Researcher: The target is a bacterial Roadblock/LAMTOR2 domain-containing protein.

Target sequence: MITDKKGEAAVSDIEQWANRITTSVDAQMAASVYYDEDSSTYVLRLAKGNRVLLFRLSEAQVQTREREEECEKTLRGKIKGLSS

Starting minibinder: MEELIKEFKEFLKEELKKLKEKGNPLALFLANNPEFIEFFVKIFKSYLREGFIPLTKEQLKKIVAIVVEDGFNVINPKDYEEDIKEAIKKYLQ

The two are predicted to dock like this:
């Protein structure tokens, strides 16, 4: 489980999780996370130099223990895509 | 802005129709549900806010594909199993 928190309170947990994985794959890449109230999703922003990639995770995805591996697989795929 | 969103919706519906014709049951359900069209619009707007501004129709089509992938990642088909079954039944009639 990435976080047991809801809404904006979970952003810090998700960002720490994302950065731990991102830096383990590509040390030149950074992750930031914010809560998008309009869509009720967490937006993950991966950046390497001037290149930026966005994707999102739902509250259910980050709060469900059984879905953490799925979320990590998704994140790792996005990291590889941005790393070129 | 209103013109760009109308064009986005047109290309979005085309993309969902392609996925429906390939037999994607989630796409069939989503294409018939205006609430999800507006959800994809919200995702599109978040890309615009981050500076992903399409200047050509080709760029807009690429953003549509990204938004569809993003939305399909967060929409769990298990949450809508009965609605999907019903949409398939209607489609096959």
């Amino acid at each position: 489980m990435i976080t047991d928190k809801k809404g904006e309170a979970a952003v810090s947990d998700i960002e720490q999780w994302a950065n731990r994985i991102t830096t383990s794959v590509d040390a030149q890449m950074a992750a930031s996370v914010y809560y998008d109230e309009d869509s009720s999703t967490y937006v993950l922003r991966l950046a390497k130099g001037n290149r930026v990639l966005l994707f999102r995770l739902s509250e259910a995805q980050v709060q469900t223990r059984e879905r953490e591996e799925e979320c990590e697989k998704t994140l790792r795929g996005k990291i590889k895509g941005l790393s070129s | 802005m209103e013109e760009l969103i109308k064009e986005f919706k047109e290309f979005l519906k085309e993309e969902l129709k392609k996925l429906k014709e390939k037999g994607n049951p989630l796409a069939l359900f989503l294409a018939n549900n205006p609430e999800f069209i507006e959800f994809f619009v919200k995702i599109f707007k978040s890309y615009l806010r981050e500076g992903f501004i399409p200047l050509t129709k080709e760029q807009l089509k690429k953003i549509v594909a990204i938004v569809v992938e993003d939305g399909f990642n967060v929409i769990n088909p298990k949450d809508y199993e009965e609605d999907i079954k019903e949409a398939i039944k209607k489609y096959l009639q």

Modeller: All structures and binding effects here are computed, not measured.

Researcher: The first trial changes binder isoleucine 43, which rests against target Arg56, to phenylalanine. What happens?

Modeller: The modelled interaction gets weaker. Phe43 keeps Arg56, adds a backbone hydrogen bond to it and reaches target Ser39 and Thr41, but binder Glu50 loses its hydrogen bond to target Tyr34. The bulky ring may shift the binder's third helix, which carries both positions.

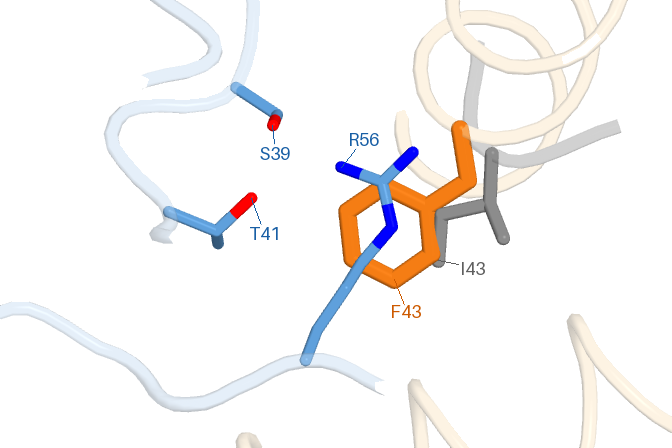
Isoleucine 43 to phenylalanine, with the old side chain gray, the new one orange, and target Ser39, Thr41 and Arg56 blue. Each close-up shows one of several predicted models, with close polar atoms joined by dashes; some don't hold up in repeat predictions, and the text doesn't count them.

Researcher: Back on the starting design, what about asparagine 33 to serine together with phenylalanine 72 to leucine? They sit in a loop and the fourth helix, neither in steady contact with the target.

Modeller: The pair is predicted to boost binding, giving the current lead. Neither new residue touches the target consistently, so contacts don't explain the gain, and neither mutation can be credited alone.

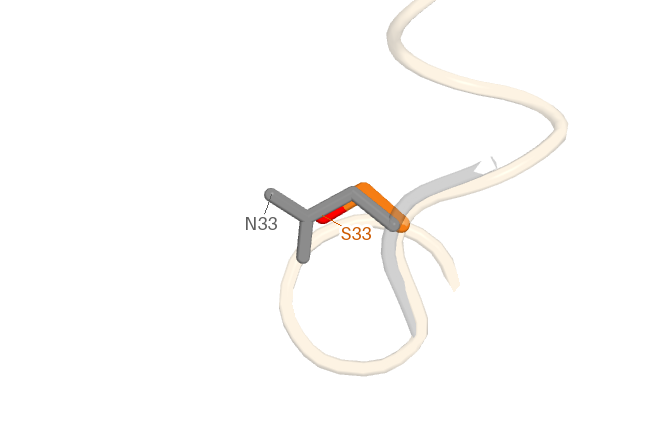
Asparagine 33 to serine, with no target residue close enough to draw.

Researcher: Binder Ser46, in the third helix, hydrogen-bonds to target Arg56. How does serine 46 to glutamine fare?

Modeller: It gives a large predicted loss. Gln46 bonds to and leans on target Tyr34 instead, while binder Phe39 loses target Thr41 and binder Lys42 loses target Ser39. The longer side chain probably unsettles this stretch of helix.

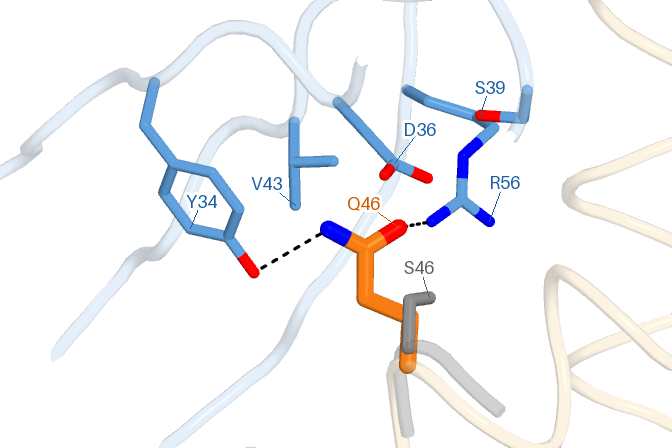
Serine 46 to glutamine, near target Tyr34, Asp36, Ser39 and Arg56.

Researcher: And isoleucine 43 to glutamate, where the binder lies against target Arg56?

Modeller: The calculation strongly disfavors it, and no reliable bound arrangement emerges. Opposite charges might seem a good match, but this spot probably needs nonpolar contact with the arginine's carbon chain.

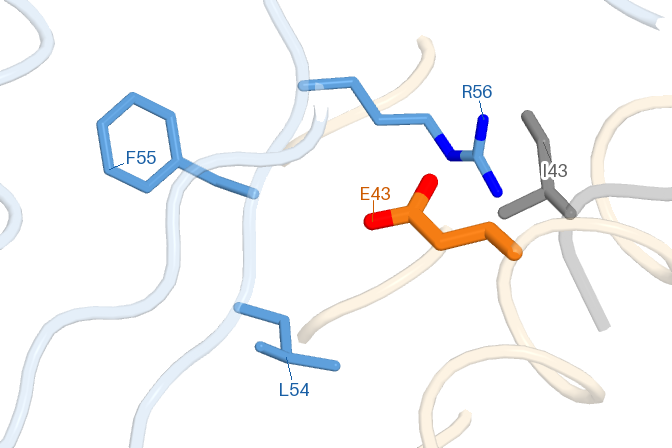
Isoleucine 43 to glutamate, with target Leu54, Phe55 and Arg56.

Researcher: What does isoleucine 43 to valine do to that same contact?

Modeller: It is predicted to strengthen binding and joins the current lead. Val43 still rests on target Arg56. Taken with phenylalanine and glutamate, this suggests a tight space suited to a small hydrophobic side chain.

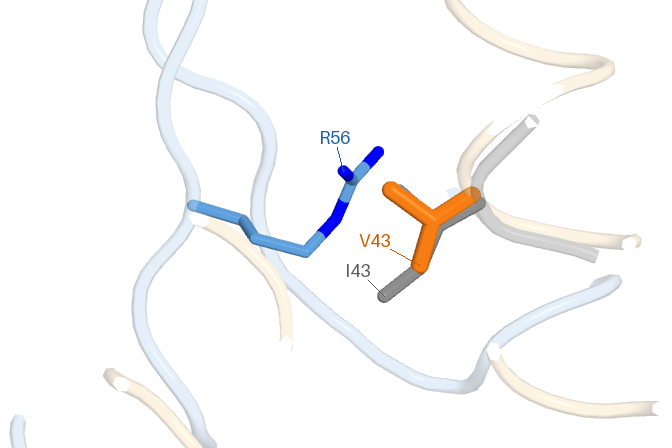
Isoleucine 43 to valine, beside target Arg56.

Researcher: Binder Ile66, in the fourth helix, has no steady target partner. What about isoleucine 66 to leucine?

Modeller: That is predicted to diminish binding. Leu66 has no steady partner either, so the contacts offer no explanation.

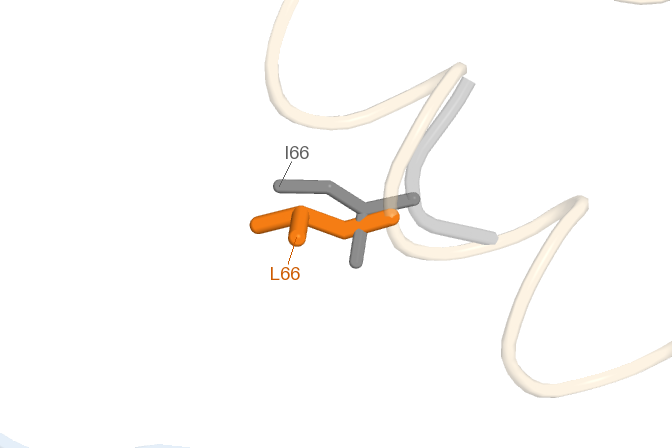
Isoleucine 66 to leucine, with no target residue nearby.

Researcher: In the third helix, binder Phe39 lies against target Ser39 and Thr41. How does phenylalanine 39 to glutamine do?

Modeller: The modelled interaction gets much weaker, and the binder's placement becomes uncertain. A flexible polar side chain probably cannot replace the ring's broad packing surface.

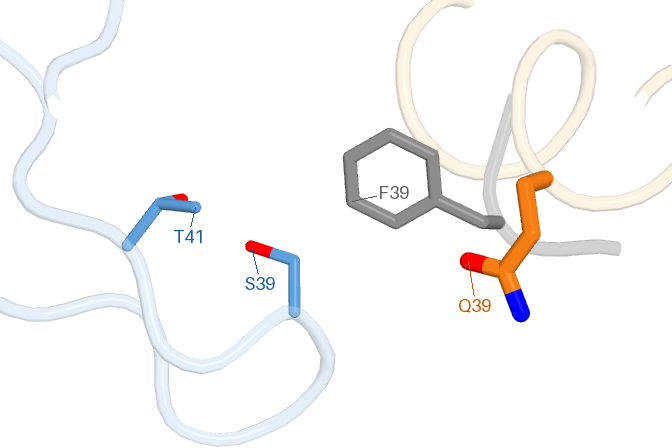
Phenylalanine 39 to glutamine, facing target Ser39 and Thr41.

Researcher: Binder Glu50 hydrogen-bonds to target Tyr34, forms a salt bridge with Arg45 and touches Leu54. What follows from glutamate 50 to asparagine?

Modeller: A predicted gain, which is carried into the current lead. Asn50 keeps the Tyr34 bond and the Leu54 contact while giving up the salt bridge. A shorter, neutral side chain may fit better or cost less to withdraw from water.

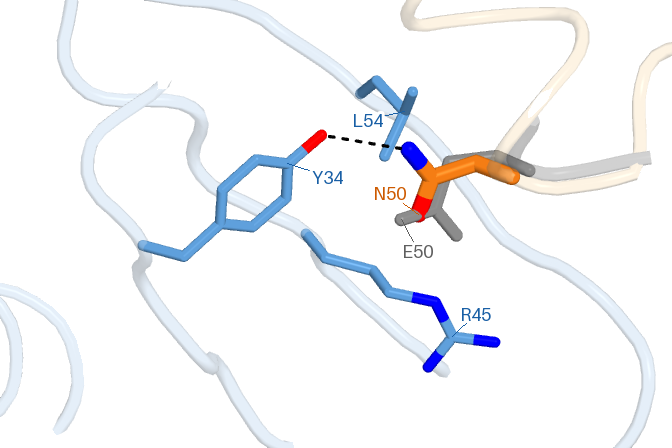
Glutamate 50 to asparagine, among target Tyr34, Arg45 and Leu54.

Researcher: Binder Glu69, in the fourth helix, pairs with target Lys78. What about glutamate 69 to aspartate?

Modeller: Predicted binding is about the same, so Glu69 stays. Aspartate makes the same salt bridge, perhaps because the flexible lysine can meet either length.

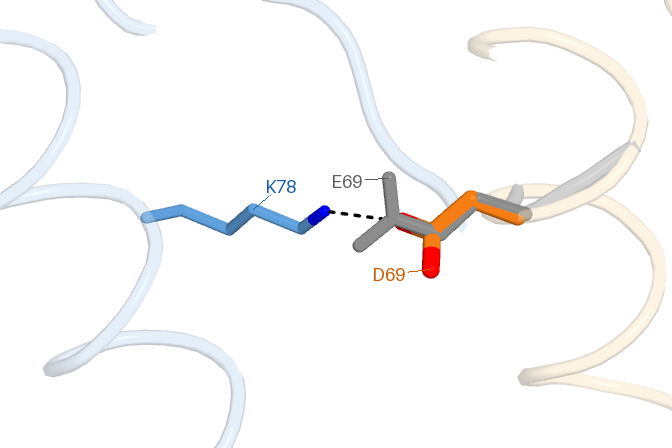
Glutamate 69 to aspartate, opposite target Lys78.

Researcher: And lysine 17 to leucine, at a position in the binder's first helix without lasting target contact?

Modeller: The calculation shows essentially no change, and the mutation is not kept. Leu17 doesn't engage the target either.

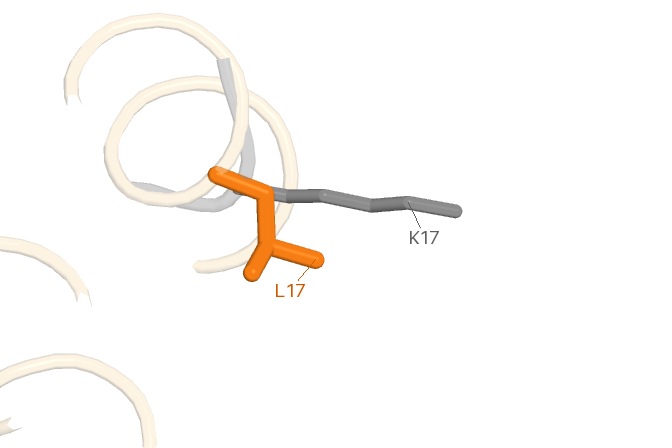
Lysine 17 to leucine, with no target residue in range.

Researcher: Binder Asp70, in the fourth helix, touches target Phe55 and Arg56, hydrogen-bonding to the arginine's backbone and pairing with its charge. How does aspartate 70 to glutamine fare?

Modeller: It is predicted to weaken binding greatly, leaving no dependable model of the complex. Glutamine removes the charge and adds length, which probably spoils both the salt bridge and the backbone bond.

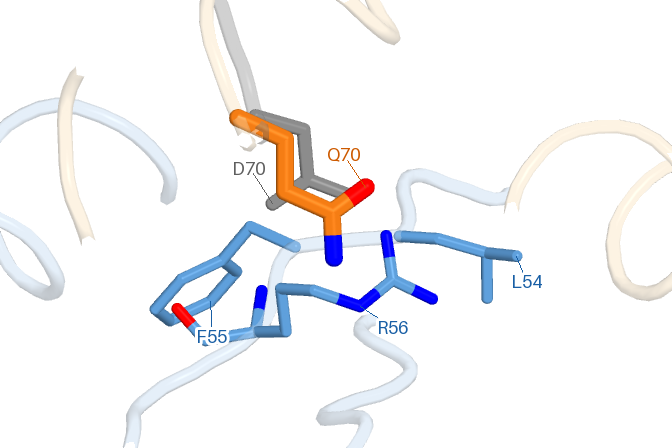
Aspartate 70 to glutamine, overlaid on the earlier design's pose, with target Leu54, Phe55 and Arg56.

Researcher: Binder Ala31, in the second helix, makes no regular contact with the target. What does alanine 31 to lysine do?

Modeller: The calculation disfavors it. Lys31 also lacks a regular target contact, so the cause is not evident at the interface.

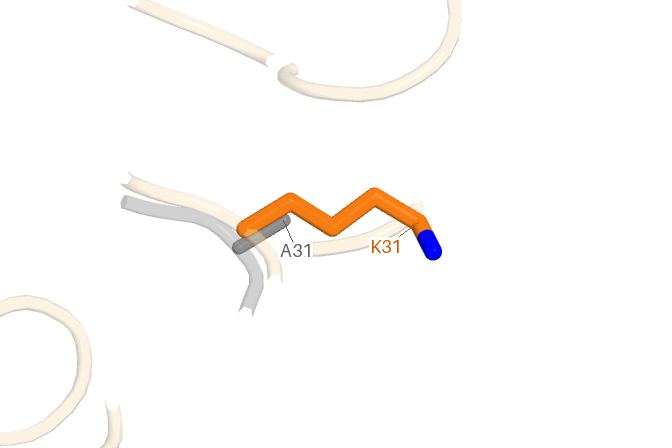
Alanine 31 to lysine, with no target residue near enough to show.

Researcher: From a loop, binder Phe52 covers target Val52 and Leu54. What about phenylalanine 52 to leucine?

Modeller: The predicted loss is large, and the binder cannot be placed reliably. Leucine is still hydrophobic, so this patch may need the ring's reach and flat face.

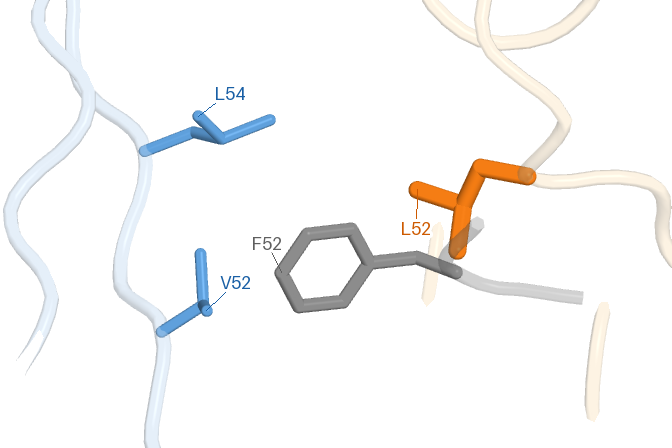
Phenylalanine 52 to leucine, next to target Val52 and Leu54.

Researcher: Binder Tyr47, in the third helix, presses on target Leu54 and hydrogen-bonds to its backbone. What happens with tyrosine 47 to alanine?

Modeller: The modelled interaction gets far weaker, with no convincing bound position. Alanine removes both ring and hydroxyl, so either loss could be responsible.

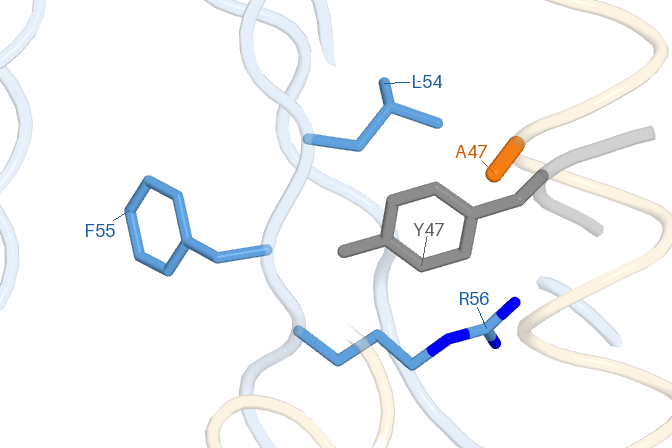
Tyrosine 47 to alanine, with target Leu54, Phe55 and Arg56.

Researcher: And tyrosine 47 to tryptophan, at that same contact with target Leu54?

Modeller: It too is strongly disfavored by the calculation. Trp47 still touches Leu54 but makes no backbone hydrogen bond. That suggests tyrosine's hydroxyl matters, though tryptophan's extra bulk may also hurt.

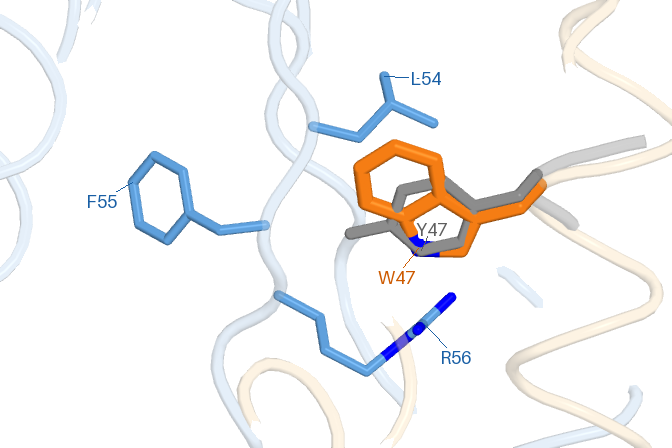
Tyrosine 47 to tryptophan, alongside target Leu54, Phe55 and Arg56.

Researcher: Binder Asn50 bonds to target Tyr34 and touches Leu54. How does asparagine 50 to histidine do?

Modeller: It is predicted to diminish binding sharply, and how the two proteins meet becomes unclear. The rigid ring may not fit where the compact amide does, consistent with asparagine also being favored over the longer glutamate.

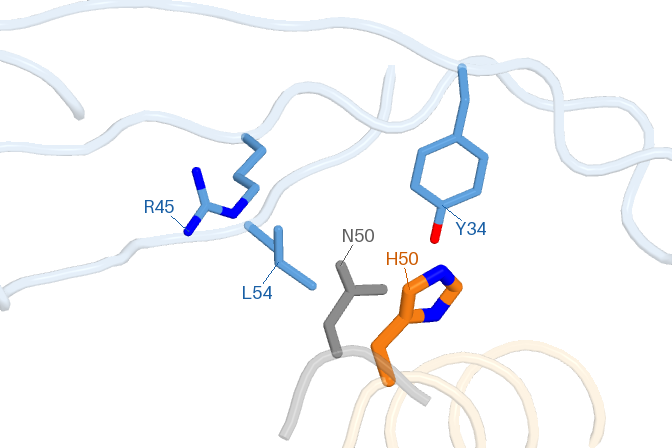
Asparagine 50 to histidine, near target Tyr34, Arg45 and Leu54.

Researcher: Binder Val74, in the fourth helix, sits against target Arg56, Leu57 and Ser58. What about valine 74 to tyrosine?

Modeller: That brings a large predicted loss, without a trustworthy arrangement of the complex. Tyrosine is probably too big for a position so close to the target's strand.

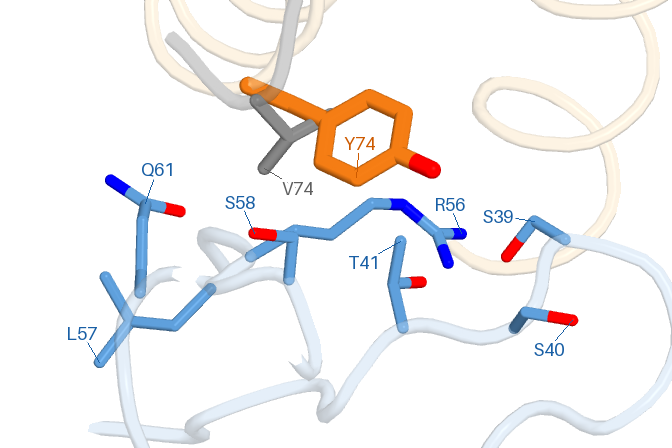
Valine 74 to tyrosine, with target residues including Arg56, Leu57, Ser58 and Gln61.

Researcher: Which design is best overall?

Modeller: The one combining asparagine 33 to serine, phenylalanine 72 to leucine, isoleucine 43 to valine and glutamate 50 to asparagine. Its predicted binding is far stronger than the starting design's, and its interface is modelled with confidence.

Final sequence: MEELIKEFKEFLKEELKKLKEKGNPLALFLANSPEFIEFFVKVFKSYLRNGFIPLTKEQLKKIVAIVVEDGLNVINPKDYEEDIKEAIKKYLQ

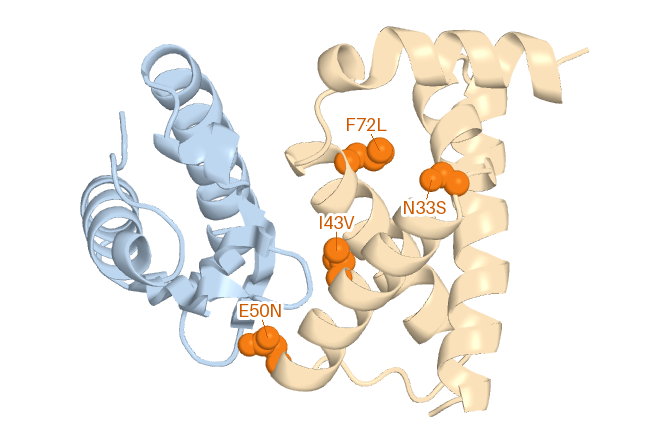
The whole final complex, with the target pale blue, the binder pale orange and side chains that differ from the start as orange spheres.

Researcher: What does this target want from a binder?

Modeller: The predictions favor two helices and a loop fitted closely around the target strand from Leu54 to Leu57. At target Arg56, they favor short binder side chains: acidic Asp70, polar Ser46, and hydrophobic Val43 and Val74. At target Leu54, they favor the rings of binder Phe52 and Tyr47, with the tyrosine bonding to the backbone. On the flanks, they favor compact, neutral Asn50 facing target Tyr34, aromatic Phe39 facing target Ser39, and either acid at position 69 facing target Lys78.

Binder Lys42 and Arg49 also engage target Asp38, with Arg49 reaching Asp36, and binder Asn73 bonds to target Arg56 and Gln61, though no trial tests these positions.

The calculations argue against adding bulk at binder positions 43, 46, 50 or 74, putting an acid at 43, trading Asp70 for a longer neutral residue, or replacing the aromatics at 39, 47 and 52. Positions without steady target contact also deserve care, since they can move predicted binding either way.